Nanobody replacements against a PaaI family thioesterase

The target, a PaaI family thioesterase from Rhodococcus opacus: MPTADVVTPPLGMDQHDAYRPDWLREVIGIRNVRTETDKITLTIRPERGICNHLGIVHGGLHITLIDHVMCGVLSSTRPDRYELLDLSLVYHRPASLLTEPDLVLHAVIDRQGRRITTVTASIASRSGRILTTAHGTFVPDGNA

The starting nanobody, numbered sequentially like the target: EVQLVESGGGLVQAGGSLRLSCVASGITGGLNNVAWYRQPPGNERDWVATIVYEAIFYADSVKGRFTVSRDNAKNTLYLQMNSLEPEDTATYYCWDNERKIWGQGTLVTVSS

Backbone model:
Amino acid sequence: MPTADVVTPPLGMDQHDAYRPDWLREVIGIRNVRTETDKITLTIRPERGICNHLGIVHGGLHITLIDHVMCGVLSSTRPDRYELLDLSLVYHRPASLLTEPDLVLHAVIDRQGRRITTVTASIASRSGRILTTAHGTFVPDGNA
Amino acid sequence: EVQLVESGGGLVQAGGSLRLSCVASGITGGLNNVAWYRQPPGNERDWVATIVYEAIFYADSVKGRFTVSRDNAKNTLYLQMNSLEPEDTATYYCWDNERKIWGQGTLVTVSS
Repeated sequence: MPTADVVTPPLGMDQHDAYRPDWLREVIGIRNVRTETDKITLTIRPERGICNHLGIVHGGLHITLIDHVMCGVLSSTRPDRYELLDLSLVYHRPASLLTEPDLVLHAVIDRQGRRITTVTASIASRSGRILTTAHGTFVPDGNA
Repeated sequence: EVQLVESGGGLVQAGGSLRLSCVASGITGGLNNVAWYRQPPGNERDWVATIVYEAIFYADSVKGRFTVSRDNAKNTLYLQMNSLEPEDTATYYCWDNERKIWGQGTLVTVSS
């Protein structure tokens, strides 16, 4: 009830605090975060609400999870803010939360130049099966 | 050529412990997505434990009793098995999910 339909505030200095509603963290169920110089690993146990009636995670949620972990490695290891310019994603296997409720999100900064930073990411099951892979191109935000 | 070689199996009494090793040769880039599986006599291979990048998972049947670890300086995956039960009797295999390679297996027999 009180957290439903939270209105997105205007863009500005408050956007980091107001644009991060708790629903995303609760829905994806972050259990563990490991950060190193150029990489991050998240262990998640998502709520079933992100699945269809067969327990399969919707394809658009794979994109959301990938964006989250890519942004996570940049925000956790770099001082600048970044904007996603381009994302290429390959679905290898469906994510069934009925059989494998835990997922691993992993992102690595591949190259960091002054104009362009590239990040690769993956979603894997707890047995190590790669479900989704992705490559993203980021540019630094001059307003940082 | 890439090879995985398990060792450390043997006969142990119920309640005992064993440490299995899986040494990888011919690899570059370390062991990043690796697992232990086991095949009980007359049955299919069952998943036991996995290291996926920096995350570790265990099958419910071994959680709390087994510990998986690795040493990338030695390209070695380990499985510490404590409080062994006769149901843990199996051939144990290491699996490299990144390179799609199985080891040859090492037999663990737990007597009552």

All structures and binding outcomes here are computed predictions, not measurements.

The binder's Thr50 hydrogen-bonds to the backbone of target Arg126, Tyr53 rests on target His106, and Asn97 bonds to target Gly128's backbone. What happens with isoleucine in place of Thr50, phenylalanine in place of Tyr53 and glycine in place of Asn97? Predicted affinity falls sharply, and no reliable pose emerges. Losing polar groups may be responsible, but the replacements cannot be separated.

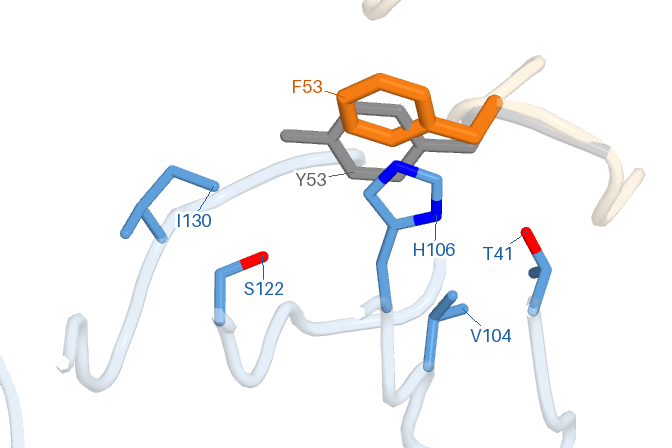
Phenylalanine (orange) in place of Tyr53 (gray), with target residues including Val104 and His106 in blue. Here and below, any dashes link polar atoms that lie close in one sampled model; only those that persist from model to model count as bonds in the text.

Is the effect of tyrosine in place of Thr50 and threonine in place of Asn97, both bonded to the target's loop, positive or negative? Strongly negative, the prediction says, with no dependable placement. Tyrosine may be too bulky, or threonine too short.

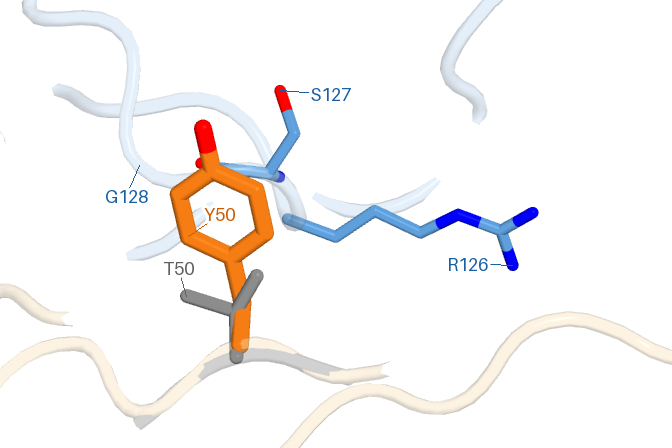
Tyrosine in place of Thr50, with target Arg126, Ser127 and Gly128.

Do glycine in place of Val52, which touches target Val104, and glutamine in place of Tyr53, against target His106, make the association less stable? Yes, much less in the model, which cannot settle on a pose. Both probably remove useful nonpolar surface.

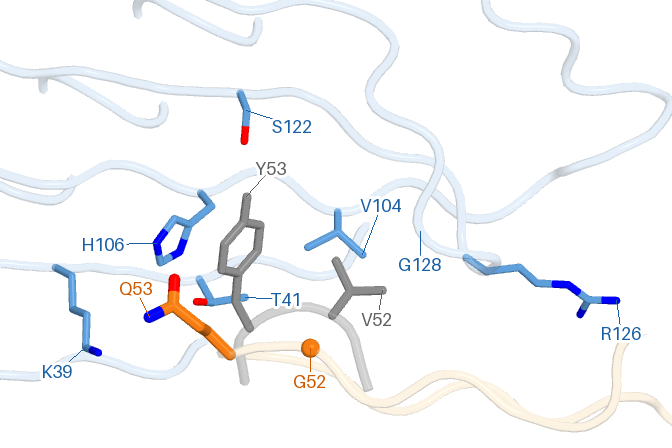
Glycine in place of Val52 and glutamine in place of Tyr53, with target Val104 and His106.

Is threonine in place of Tyr53 alone, the CDR2 neighbor of target His106, expected to enhance or reduce affinity? To reduce it greatly, leaving the pose uncertain. A short, branched side chain presumably cannot cover the histidine as tyrosine does.

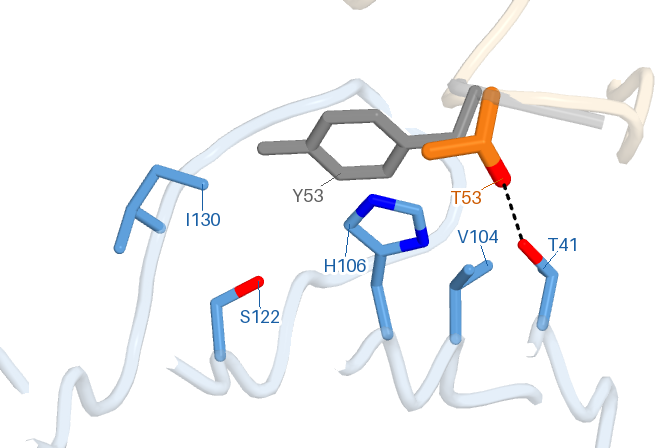
Threonine in place of Tyr53, with target Val104, His106 and Ser122.

The binder's Asn33 bonds to target Gly128's backbone, and Phe57 covers target Thr43, Asp102, Val104 and Arg126. Is binding increased, decreased or unchanged with threonine in place of Asn33 and lysine in place of Phe57? Predicted binding is greatly decreased, without a convincing pose. Threonine may miss the bond, or the arginine may repel lysine.

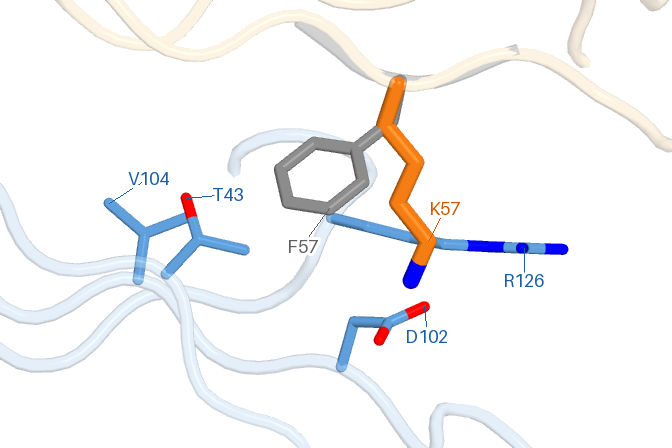
Lysine in place of Phe57, with target Thr43, Asp102, Val104 and Arg126.

The binder's Val52 touches target Val104, Glu54 meets target Arg34 and Thr41 near the like-charged Glu36, and Asn97 bonds to target Gly128. Would leucine in place of Val52, leucine in place of Glu54 and glutamine in place of Asn97 be an upgrade? Yes, a predicted upgrade, and this mutant becomes the working design.

Leu52 additionally reaches target Ala124 and Gly128. Leu54 lies across the target's strands, from Arg34 to Glu36 and Lys39 to Thr41, its backbone bonding to Thr41. Gln97 touches target Gly128 without the bond, while binder Thr50 gains one to target Ser127's backbone. Fuller packing and relief of charge repulsion probably outweigh the few contacts lost.

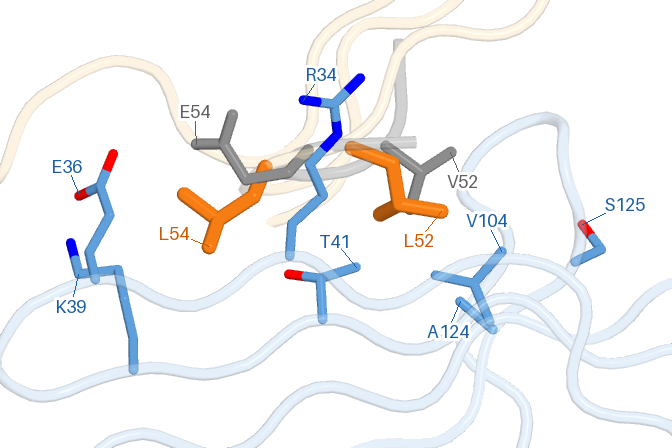
Leucine in place of both Val52 and Glu54, with target Arg34, Glu36, Thr41, Val104 and Ala124.

In the working design, Tyr53 meets target His106, Phe57 covers target Thr43, Val104 and Arg126, and Tyr58 grazes that arginine. What happens with valine in place of Tyr53, serine in place of Phe57 and phenylalanine in place of Tyr58? Modelled affinity drops steeply, and no trustworthy pose remains. Shortening residue 53 might suffice to explain this, as threonine there suggests.

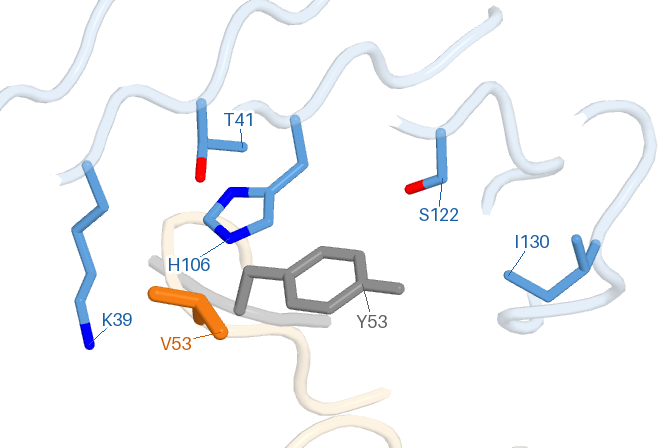
Valine in place of Tyr53, with target Thr41, His106 and Ser122.

The binder's Asn33 bonds to target Gly128, Leu52 contacts target Val104, Ala124 and Gly128, and Leu54 spans the strands around target Glu36. What effect do serine in place of Asn33, phenylalanine in place of Leu52 and glutamate in place of Leu54 have? A strongly negative one is predicted, with no clear pose. A missed bond, crowding or renewed repulsion could each contribute.

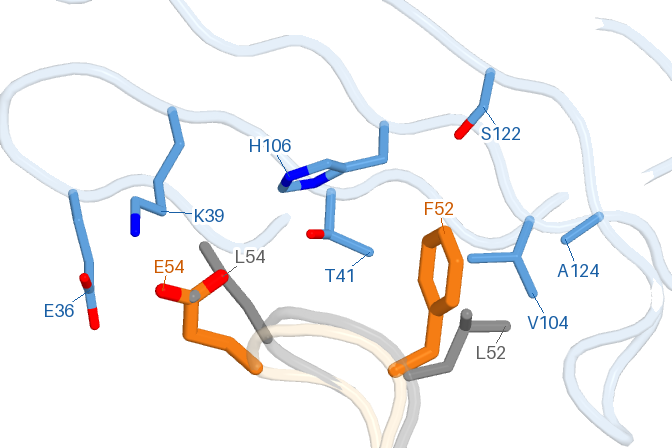
Phenylalanine in place of Leu52 and glutamate in place of Leu54, with target Glu36, Val104 and Ala124.

Do isoleucine in place of Leu52 and glutamate in place of Leu54, at those same two target patches, destabilize the association? Yes, the computed association is far less stable. Ile52 keeps only target Val104, and Glu54 only target Arg34 and Thr41, again close to Glu36. Thinner packing and repulsion are the likely costs.

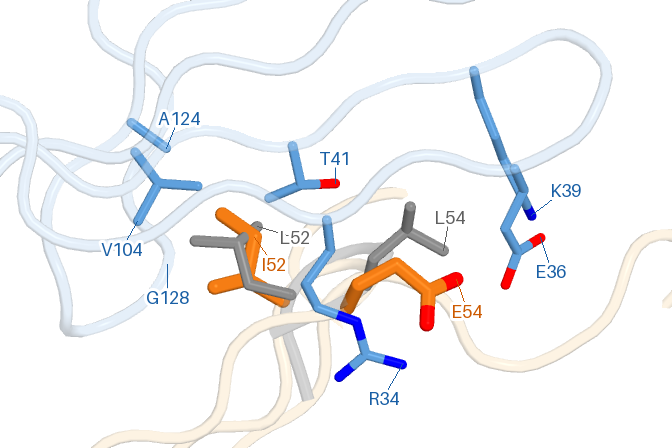
Isoleucine in place of Leu52 and glutamate in place of Leu54, with target Arg34, Glu36, Thr41 and Val104.

The binder's Phe57 covers target Thr43, Val104 and Arg126, while Lys100 has no lasting contact. Are threonine in place of Phe57 and glutamate in place of Lys100 expected to enhance or reduce affinity? To enhance it, and the working design takes both. Thr57 bonds to target Arg126's backbone, and binder Asp60 gains a salt bridge to that arginine, though Gln97 loosens from target Gly128. The smaller residue may let the arginine settle closer. Glu100 makes no steady contact, so its share is unknown.

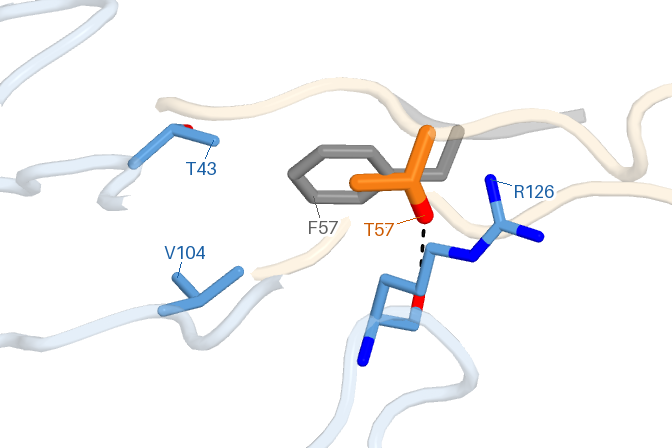
Threonine in place of Phe57, with target Thr43, Val104 and Arg126.

How should tryptophan in place of Ala59, which lacks steady target contact, and isoleucine in place of Gln97, which brushes target Gly128 and Ile130, be classified? As greatly decreasing predicted binding, with the pose unresolved. Such slight contacts do not explain the loss.

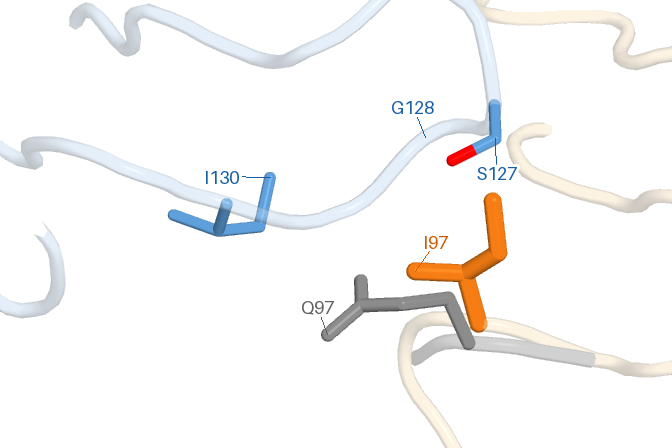
Isoleucine in place of Gln97, with target Ser127, Gly128 and Ile130.

The binder's Leu52 contacts target Val104, Ala124 and Gly128, Ala55 skims target Thr41, Thr43 and Val104, and Tyr58's backbone bonds to target Arg126. Would glycine in place of Leu52, aspartate in place of Ala55 and glutamate in place of Tyr58 be an upgrade? No, a large predicted downgrade, lacking a credible pose. Glycine probably leaves a hollow, and the new charges may fit poorly.

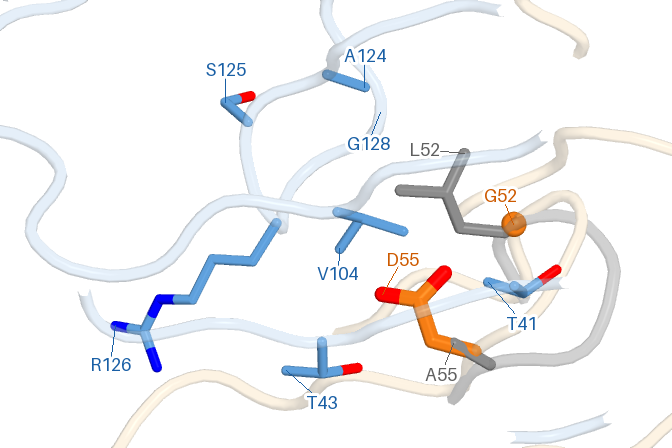
Glycine in place of Leu52 and aspartate in place of Ala55, with target Thr43, Val104 and Ala124.

What happens with asparagine in place of Gln97, the CDR3 residue brushing target Gly128 and Ile130? Predicted affinity rises, and the working design adopts this return to the starting residue. Asn97 bonds to target Ser127's backbone and nestles against Gly128. The shorter amide apparently suits the distance to this loop.

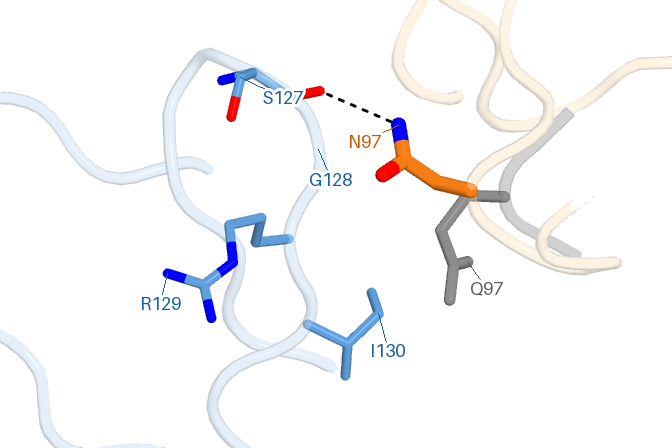
Asparagine in place of Gln97, with target Ser127, Gly128 and Ile130.

The binder's Leu54 spans the strands around target Thr41, and Thr57 bonds to target Arg126. Is the effect of phenylalanine in place of Leu54 and isoleucine in place of Thr57 positive or negative? Strongly negative in the model. Phe54 bonds through its backbone to target Arg34 and touches Glu36, Lys39 and His106, but loses Thr41. Ile57 touches target Val104 and Arg126 without a hydrogen bond. Binder Leu52 and Tyr58 also lose contacts, suggesting that the added bulk displaces CDR2.

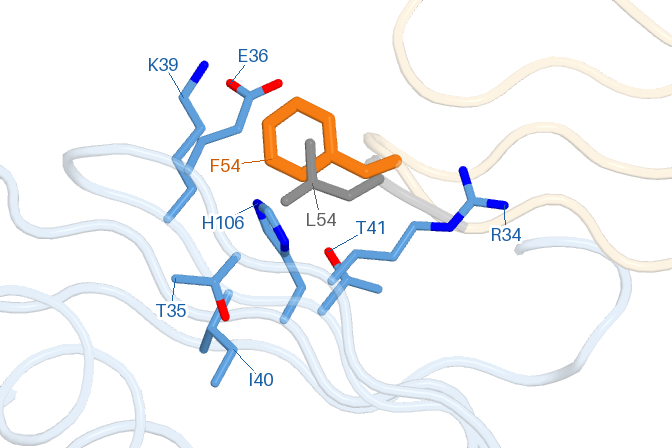
Phenylalanine in place of Leu54, with target Arg34, Glu36, Lys39, Thr41 and His106.

The binder's Tyr53 meets target His106, Ala55 skims target Thr41 and Thr43, and Thr57 bonds to target Arg126. Do leucine in place of Tyr53, histidine in place of Ala55 and glutamine in place of Thr57 make the association less stable? Yes, far less by prediction, and no firm pose appears. Losing tyrosine, crowding the strands or breaking the bond could each matter.

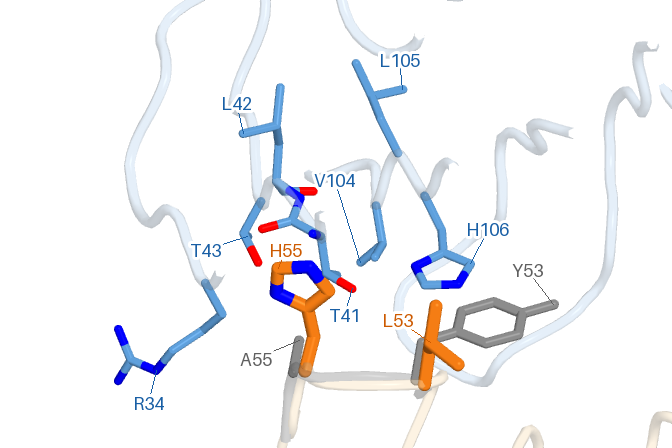
Leucine in place of Tyr53 and histidine in place of Ala55, with target Thr41, Thr43 and His106.

The best design carries Leu52, Leu54, Thr57 and Glu100, with Asn97 restored. Its interface is confidently modelled, and it is predicted to bind far better than the start.

Its sequence: EVQLVESGGGLVQAGGSLRLSCVASGITGGLNNVAWYRQPPGNERDWVATILYLAITYADSVKGRFTVSRDNAKNTLYLQMNSLEPEDTATYYCWDNEREIWGQGTLVTVSS

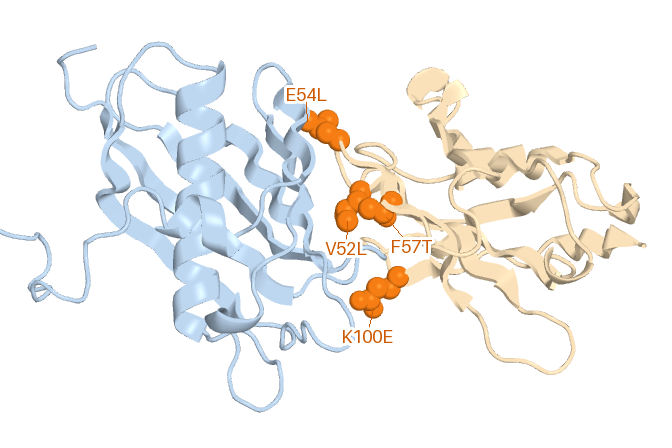
The final complex, with the target pale blue, the binder pale orange and side chains differing from the start as orange spheres.

What does this target want? On its strands, the predictions favor binder Leu52 against Val104 and Ala124, Tyr53 against His106, and uncharged Leu54 beside Glu36 and Thr41. Along its loop from Arg126 to Gly128, they favor compact hydrogen-bonding side chains, the binder's Asn33, Thr50, Thr57 and Asn97, supported by Trp47's packing, Tyr58's backbone and Asp60's salt bridge. They disfavor replacing binder Tyr53, returning an acid to position 54, putting glycine at 52, and adding bulk at 50, 52, 54 or 57. Only the replacements of Tyr53 by threonine and Gln97 by asparagine are tested alone, so the other preferences are less certain.